# Side-chain replacements in a minibinder against the DnaA C-terminal domain

The target was a chromosomal replication initiator DnaA C-terminal domain-containing protein from Bacteroidota.

Target sequence: MNNGKADYNDLQRCLDKVVGKLGLQKTIRLLDSFIDNAAITLPENSRFRLLTEYVISCAIKVFDLKAEEFFTSRKLEYREARMVCYSLIKKYTDSTYPKIAELFGQNERRVLYFTVKVQDRLSLPEYYREFIIRHDAVERKVIEFIGKLN

Starting binder sequence: MSEENLEAAIDILKELRSMYRSGVSGFRILRRAVAGYVEFEDEGDEVLALIMYLIIMQVFPVINTGTERAKRALDAPLTENISILEETLEEERS

Structure prediction before any mutation:
């Protein structure tokens, strides 16, 4: 999406929903609360951090994990969620393996290894059906979110 | 918007405001806000998800600048939207 005019009907639809839920007065207060403190345009490296945090939060939710244990737990579900994150962050951001490894407190060779392992599992749906369902659920949310950022 | 979701949203916004006022890094505030967004997105609560998204967009001035204007950029919308949601919750209970 590269034209604000193409999004006008979407904006109107969104406003109608908000007014329907909050009423007109609260909707105006909501909008005024952000307009008076209008944000700076998103810089490029902020987009990377936003996408990374979205991938992590989606993986935690899809794998039904406890956020406070996400970076440290050695349980299978946590390890699977983290390697999904490595793969999707690598695919949808300009991050290097060292940068991803630093974010997760992990060795870069292990991040590379698990990114490859994700691809291997995706090629074997008869053996990794549940993993692939979860991976694809996270990826679908990420693709959809990228669309909202444009 | 369920009463449970309203209560959860109010709690999250208050947590974010407490983090901000306590000097917690903008990146940790971002992580918490994005987690809240994903929660309401998954619940299908479009209005609460929108509020979380707009808060996320105000976090970047906090991360990128340390001016007095940046200090107001997050506290004011957090405080007003807490009030909006608390009023909405009270109306649901009456």
């Amino acid at each position: 999406m590269n034209n604000g005019k193409a999004d006008y009907n979407d904006l109107q639809r969104c406003l109608d929903k908000v007014v329907g839920k909050l009423g007109l007065q609260k909707t105006i207060r909501l909008l005024d609360s952000f307009i008076d403190n209008a944000a700076i345009t998103l810089p490029e490296n902020s987009r990377f951090r936003l996408l990374t945090e979205y991938v992590i939060s989606c993986a935690i939710k899809v794998f039904d994990l406890k956020a406070e244990e996400f970076f440290t737990s050695r349980k299978l579900e946590y390890r699977e969620a983290r390697m999904v994150c490595y793969s999707l962050i690598k695919k949808y951001t300009d991050s290097t393996y060292p940068k991803i490894a630093e974010l997760f407190g992990q060795n870069e060779r292990r991040v590379l290894y698990f990114t490859v392992k994700v691809q291997d599992r995706l090629s074997l749906p008869e053996y990794y059906r549940e993993f692939i369902i979860r991976h694809d659920a996270v990826e679908r949310k990420v693709i959809e979110f990228i669309g909202k950022l444009n | 918007m369920s009463e449970e979701n309203l209560e959860a949203a109010i709690d999250i916004l208050k947590e974010l405001r407490s983090m901000y006022r306590s000097g917690v890094s903008g990146f940790r505030i971002l992580r918490r806000a994005v987690a809240g967004y994903v929660e309401f997105e998954d619940e299908g609560d479009e209005v609460l998800a929108l509020i979380m998204y707009l808060i996320i967009m105000q976090v970047f001035p906090v991360i990128n600048t340390g001016t007095e204007r940046a200090k107001r950029a997050l506290d004011a919308p957090l405080t007003e939207n807490i009030s909006i949601l608390e009023e909405t919750l009270e109306e649901e209970r009456s």

All structures and binding effects below were computed rather than measured, and experiments might show something different.

## Round 1: Tyr53→His

Tyr53→His, in the binder's third helix, appeared to impair predicted binding relative to the starting design, which served as the first parent. The tyrosine had rested against the target's Phe145, whereas the histidine only grazed the target's Leu149. A smaller, more polar ring probably covered this hydrophobic patch less well. Tyr53 was kept.

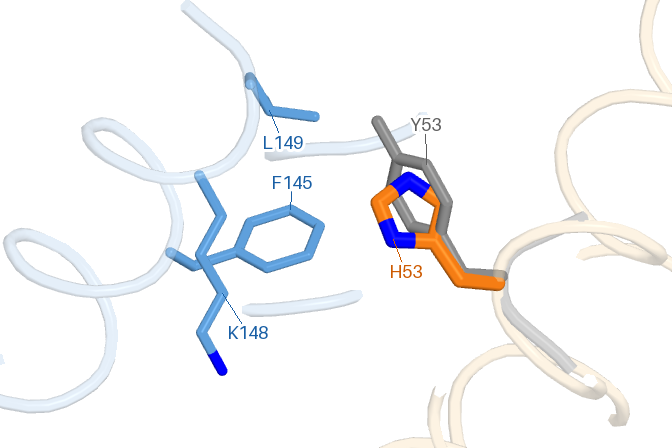
Tyr53→His beside the target's Phe145, Lys148 and Leu149, with the old side chain in gray, the new one in orange and target residues in blue. These views use one predicted model apiece and draw its polar contacts as dashes; some don't hold up in repeat predictions, and the text doesn't count them.

## Round 2: Phe27→Leu

This round examined Phe27→Leu in the binder's second helix, and predicted binding was essentially unaffected. Both side chains lay against the target's Arg49. An aromatic ring can interact favorably with arginine, but an aliphatic group did about as well, suggesting that the ring offered nothing special here. The parent was unchanged.

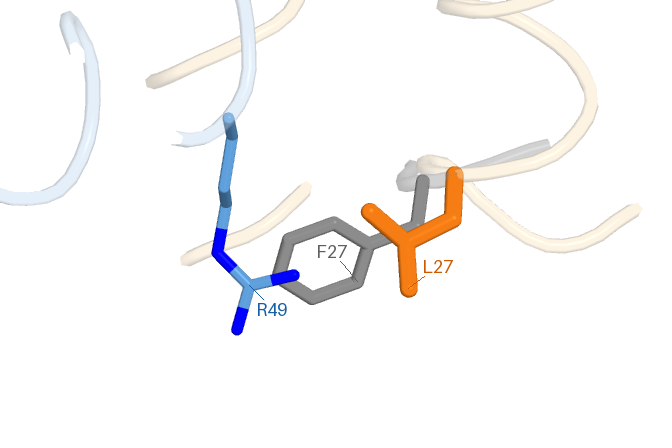
Phe27→Leu next to the target's Arg49.

## Round 3: Val34→Asp

The Val34→Asp variant seemed, in the prediction, to bind far less strongly than the parent. Val34, in the binder's second helix, had sat against the target's Glu53 and Tyr54. The variant could not be placed reliably on the target, so its contacts were unknown. A plausible explanation was that aspartate brought a negative charge into a close-packed spot beside Glu53, combining repulsion with the cost of shedding water. Val34 stayed.

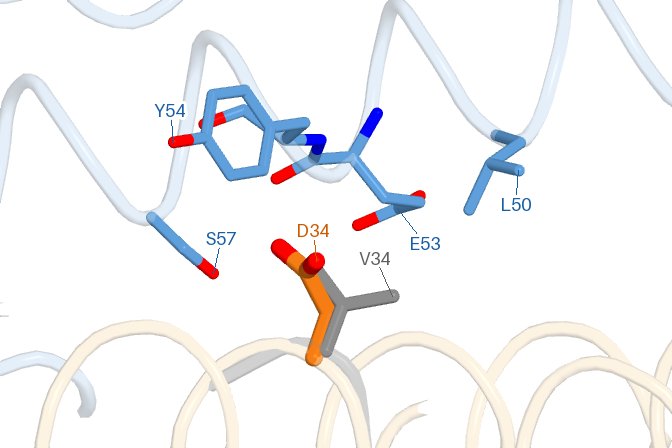
Val34→Asp laid onto the parent's pose, with the target's Leu50, Glu53, Tyr54 and Ser57.

## Round 4: Met57→Leu

With Met57→Leu in the binder's third helix, predicted binding was stronger than for the parent. Methionine and leucine both touched the target's Leu42. Elsewhere, the binder's Ile84 gained contact with the target's Leu22, and the binder's Asp42 switched its salt bridge from the target's Lys61 to Lys141.

Leucine is similarly hydrophobic but less flexible, and it suits helices well, so it may have presented a more settled surface to the target. The contacts alone did not establish the cause. This variant became the parent.

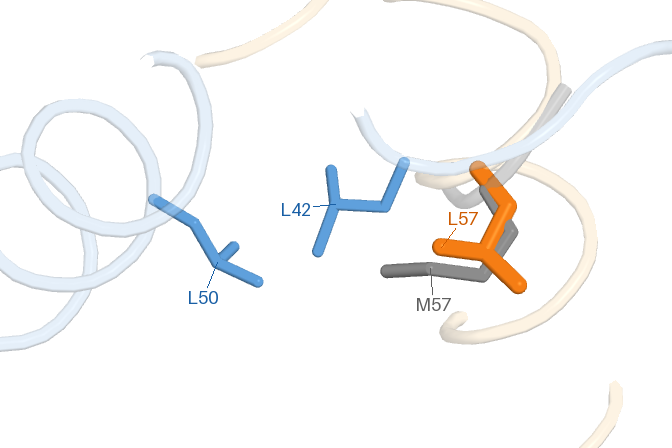
Met57→Leu with the target's Leu42 and Leu50.

## Round 5: Phe60→Thr

The entry for Phe60→Thr, in the binder's third helix, read: predicted binding on par with the parent. Phenylalanine had reached the target's Leu42, Ser46 and Leu50. Threonine kept Leu42 and Ser46, gave up Leu50 and added a backbone hydrogen bond to Ser46.

The binder's Leu30 picked up the target's Leu50, while the binder's Leu57 lost the target's Leu42. The binder's Glu41 stopped packing against the target's Tyr54 and approached the like-charged Glu144, and the binder's Asp42 returned from the target's Lys141 to Lys61. Gains and losses may have roughly cancelled. Phe60 was retained.

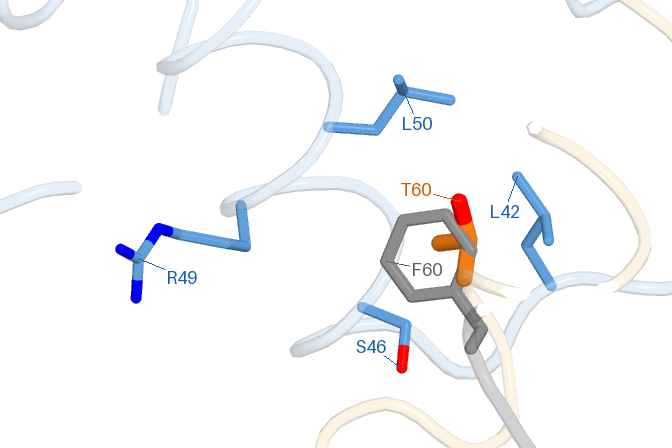
Phe60→Thr among the target's Leu42, Ser46, Arg49 and Leu50.

## Round 6: Phe27→Asp

Phe27→Asp appeared to improve predicted binding. Where phenylalanine had simply leaned on the target's Arg49, aspartate formed a salt bridge with it. The binder also gained a salt bridge from Asp42 to the target's Lys61, a hydrogen bond from Gln58 to the backbone of the target's Ala39, and contact between its Pro61 and that same alanine. Its Ile84 lost the target's Leu22.

Together with the neutral result for leucine, this suggested that Arg49 was better served by an opposite charge than by either hydrophobic group. The new parent carried Phe27→Asp/Met57→Leu.

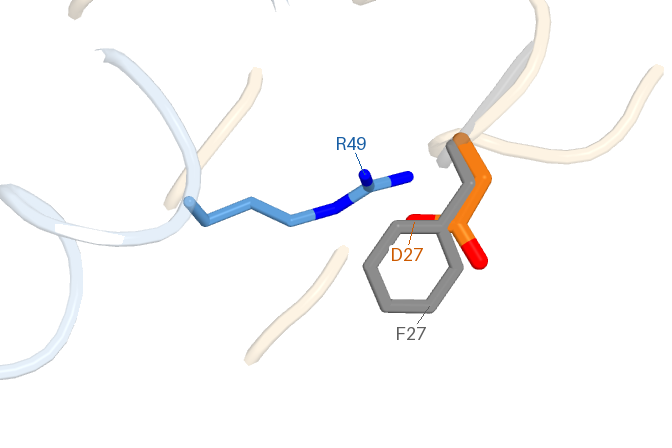
Phe27→Asp next to the target's Arg49.

## Round 7: Ala35→Asn

Ala35→Asn was examined in the binder's second helix, and it diminished predicted binding. Alanine had only brushed the target's Ser57. Asparagine made a hydrogen bond to that serine, and the binder's Val38 gained contact with the target's Lys61.

These added contacts did not account for the decline. Asparagine favors helices less than alanine does, and a hydrogen bond to the target often just replaces one to water, so the cost may have exceeded the return. Ala35 was kept.

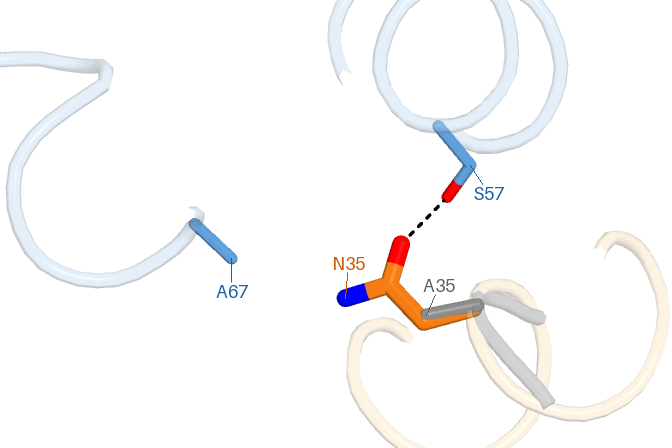
Ala35→Asn with the target's Ser57 and Ala67.

## Round 8: Glu41→Tyr

The Glu41→Tyr variant was predicted to bind much less strongly than the parent. Glu41, in the binder's second helix, had lain against the target's Tyr54, hydrogen-bonded to it and formed a salt bridge with the target's Lys148. Tyrosine instead contacted the target's Glu144 and Lys148, with a hydrogen bond to Glu144. The neutral ring apparently could not make up for losing both the charge pairing and the link to Tyr54. The replacement was dropped.

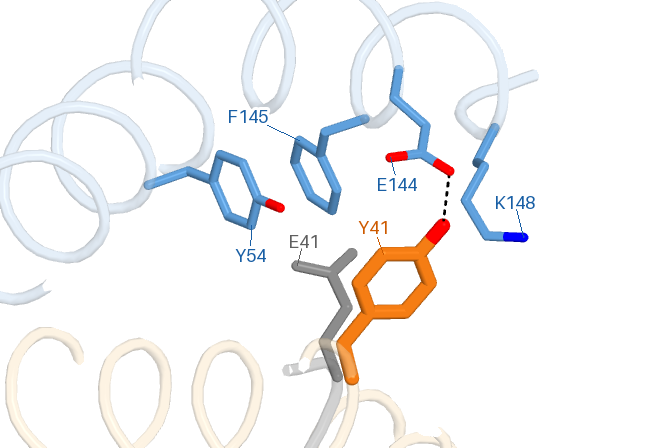
Glu41→Tyr among the target's Tyr54, Glu144, Phe145 and Lys148.

## Round 9: Glu41→Arg

With Glu41→Arg in place, modelled binding was weaker than for the parent. Arginine formed a salt bridge with the target's Glu144, but it also lay against the like-charged Lys148 and lacked the glutamate's interactions with the target's Tyr54. The binder's Tyr53 regained contact with the target's Phe145.

The new salt bridge may explain why the decline was smaller than with tyrosine. Both results suggested that this position was best used to engage Tyr54 and Lys148 together, and Glu41 stayed.

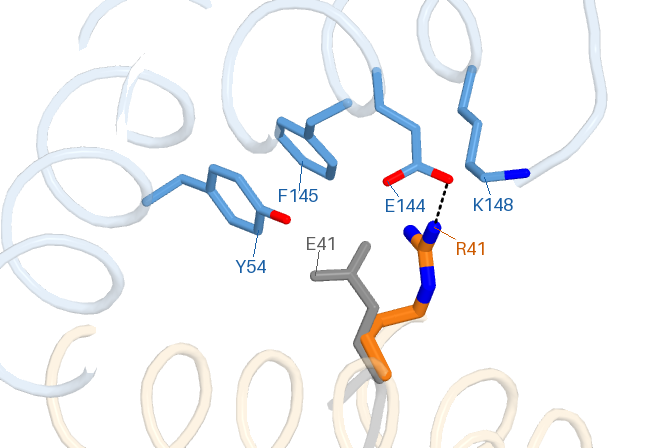
Glu41→Arg among the target's Tyr54, Glu144, Phe145 and Lys148.

## Round 10: Asn81→His

Asn81→His, in the binder's fourth helix, was logged as likely to bind far more loosely than the parent. Asparagine had hydrogen-bonded to the target's Ser33, while histidine rested against the target's Leu30 instead.

The surrounding contacts shifted too. The binder's Leu54 and Leu57 gained the target's Leu30 and Phe34, respectively. However, the binder's Ile55 lost the target's Phe34, its Ala73 lost the target's Asn37, and its Gln58 no longer bonded to the target's Ala39 backbone. The bulkier ring probably both removed a well-placed hydrogen bond and disturbed the fit nearby. Asn81 was retained.

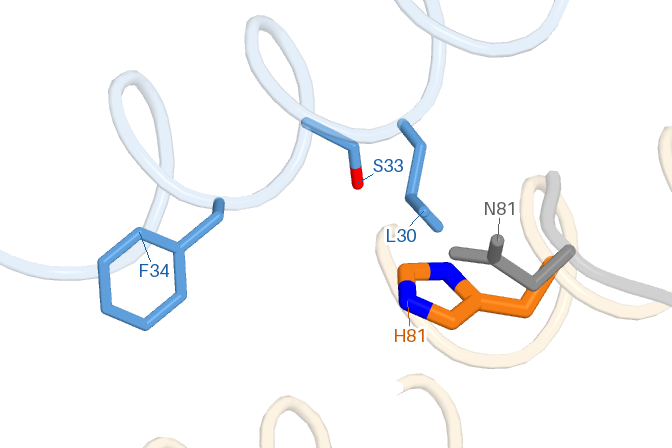
Asn81→His with the target's Leu30, Ser33 and Phe34.

## Round 11: Arg69→Trp

Arg69→Trp, also in the binder's fourth helix, appeared to impair predicted binding. Arginine had made only glancing contact with the target's Asn37, and tryptophan found no consistent partner. The salt bridge from the binder's Asp42 to the target's Lys61 disappeared, but it had also done so in round 4, when the design improved. The contacts therefore explained little, although a large hydrophobic ring with nothing to cover would be expected to offer no benefit. Arg69 stayed.

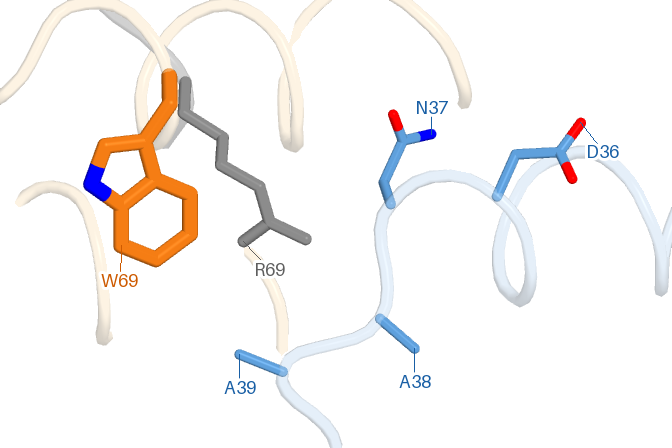
Arg69→Trp near the target's Asp36, Asn37, Ala38 and Ala39.

## Round 12: Glu91→Asp

This round examined Glu91→Asp near the end of the binder's fourth helix, and computed binding was about unchanged. The shorter acid preserved the salt bridge with the target's Lys26, and the binder's Ile63 gained contact with the target's Arg49. Lysine's long, flexible side chain could presumably meet either carboxylate. The replacement was not carried forward.

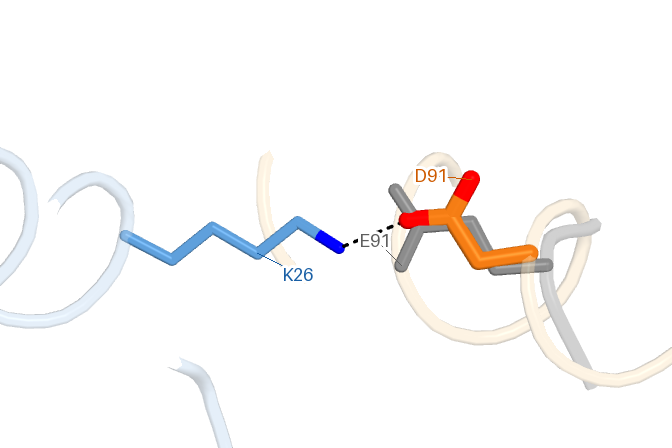
Glu91→Asp next to the target's Lys26.

## Round 13: Glu39→Lys

The Glu39→Lys variant seemed to bind about as strongly as the parent in the model. Glu39, in the binder's second helix, had formed a salt bridge with the target's Lys61, which the new lysine scarcely reached. Tolerance of a charge reversal suggested that this bridge contributed little, perhaps because the binder's Asp42 already paired with the same target lysine. Glu39 was left in place.

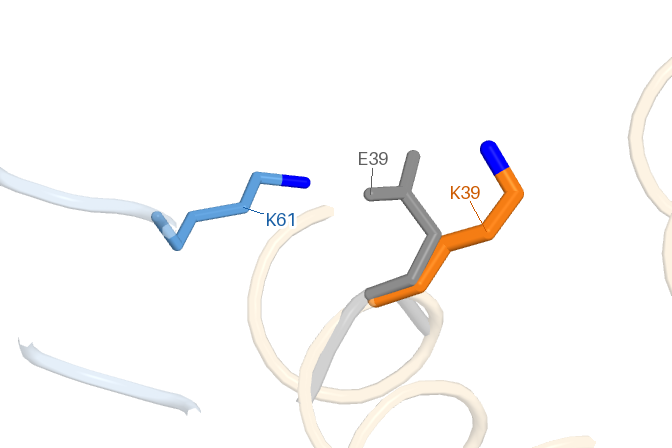
Glu39→Lys next to the target's Lys61.

## Round 14: Ser83→Gln

With Ser83→Gln in the binder's fourth helix, predicted binding was about the same as for the parent. Serine's hydrogen bond to the target's Arg29 gave way to a faint contact. The binder's Asp27 and Tyr53 gained packing against the target's Arg49 and Phe145, respectively, while its Asp42 lost the bridge to the target's Lys61. The serine's bond may have been dispensable because the binder's Glu80 and Glu87 also engaged Arg29. The parent was unchanged.

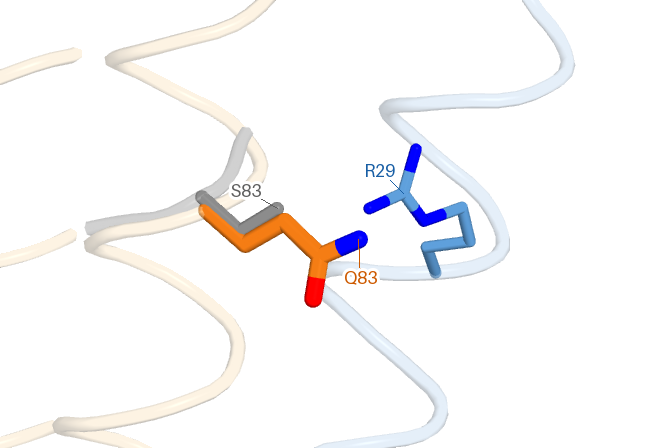
Ser83→Gln next to the target's Arg29.

## Round 15: Pro77→Ala

The entry for Pro77→Ala, in the binder's fourth helix, read: binding likely on par with the parent, as modelled. Proline had touched the target's Ser33 and Phe34, and alanine kept only Phe34. The binder also lost the bridge from Asp42 to the target's Lys61 and the bond from Gln58 to the target's Ala39 backbone. A small nonpolar group against Phe34 was apparently enough, with no need for the proline ring. Pro77 was nonetheless retained, since the replacement brought no gain.

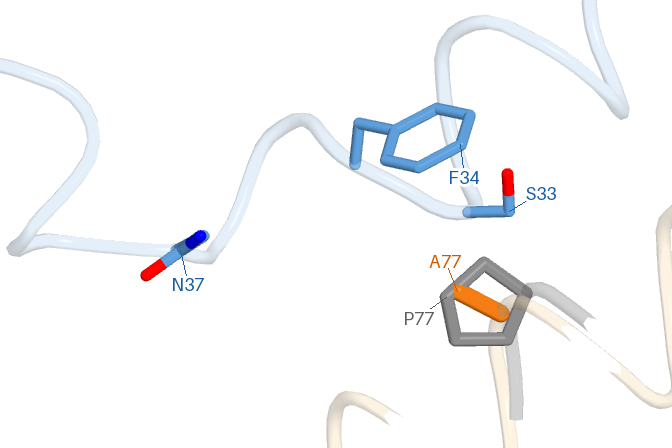
Pro77→Ala with the target's Ser33, Phe34 and Asn37.

## Round 16: Leu30→Phe

Leu30→Phe, in the binder's second helix, appeared to impair predicted binding severely. Leucine had rested against the target's Glu53, and phenylalanine extended that contact to the target's Arg49 and Leu50. Yet the binder's Val34 lost the target's Tyr54, its Gln58 lost the bond to the target's Ala39 backbone, and its Pro61 moved from the target's Ala39 to Ile40.

The ring may have been too large for the space, gaining contacts of its own by displacing its neighbors. The replacement was dropped.

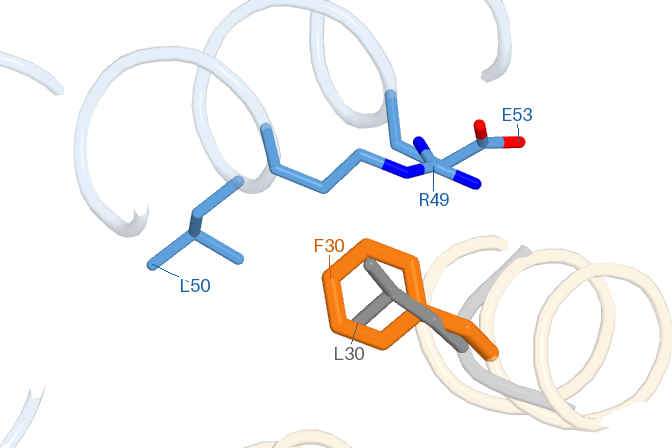
Leu30→Phe with the target's Arg49, Leu50 and Glu53.

## Round 17: Leu30→Asp

Leu30→Asp was examined, and predicted binding was diminished by it. Aspartate gave up leucine's contact with the target's Glu53 and formed a salt bridge with the target's Arg49, while the binder's Asp27 lost its own bridge to that arginine. The binder's Tyr37, Glu41 and Tyr53 gained interactions with the target's Lys148, Lys141 and Phe145, respectively. Its Asp42 lost the target's Lys141, and its Gln58 lost the bond to the target's Ala39 backbone.

The new acid seemed merely to take over an existing salt bridge, at the price of hydrophobic packing. With phenylalanine also disfavored, the position appeared to suit a medium-sized nonpolar side chain. Leu30 stayed.

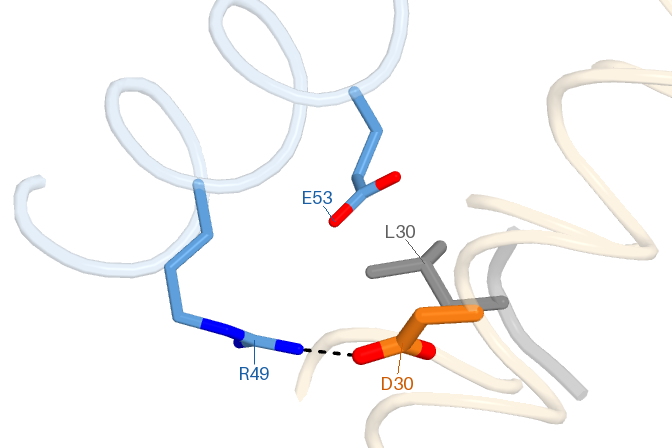
Leu30→Asp with the target's Arg49 and Glu53.

## The resulting design

The best design was the parent established in round 6, Phe27→Asp/Met57→Leu. It was predicted to bind more strongly than the starting design, and its interface was modelled with confidence.

Final binder sequence: MSEENLEAAIDILKELRSMYRSGVSGDRILRRAVAGYVEFEDEGDEVLALIMYLIILQVFPVINTGTERAKRALDAPLTENISILEETLEEERS

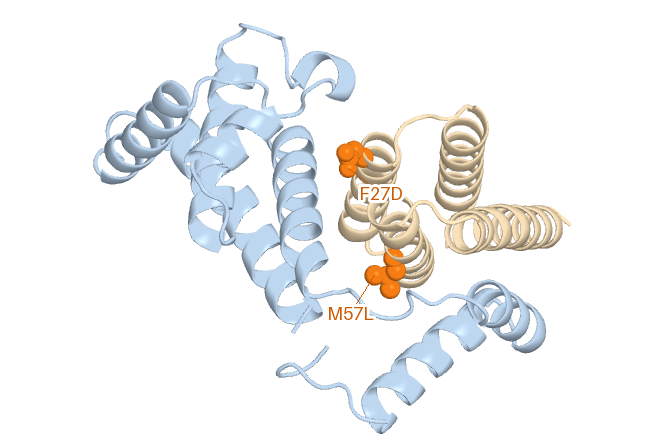
The whole final complex, with the target in pale blue, the binder in pale orange and the side chains that differ from the start as orange spheres.

## What the predictions favored for this target

Along the binder's second helix, the predictions favored modest nonpolar side chains at Leu30 and Val34, against the target's Glu53 and Tyr54, flanked by acids. The binder's Asp27 paired with the target's Arg49, and its Glu41 engaged the target's Tyr54 and Lys148 together.

In the third helix, they favored leucine over methionine at binder position 57, against the target's Leu42, and tyrosine over histidine at 53, near the target's Phe145 and Leu149. The binder's Val47, Ile51, Leu54 and Ile55 covered further hydrophobic target surface, including Val18, Leu22, Leu30 and Phe34, but were not varied. In the fourth helix, the compact amide of Asn81 suited the target's Ser33, and either acid at binder position 91 served the target's Lys26. Binder positions 39, 60, 77 and 83 each tolerated the replacement tried.

The predictions argued most strongly against an acid at binder position 34, a bulkier ring at 30 or 81, and tyrosine at 41. They also disfavored aspartate at 30, arginine at 41, asparagine at 35 and tryptophan at 69. A new hydrogen bond or salt bridge was not enough in itself: the helpful acid at 27 supplied a charge partner for the target's Arg49, whereas the acid at 30 appeared only to compete for it.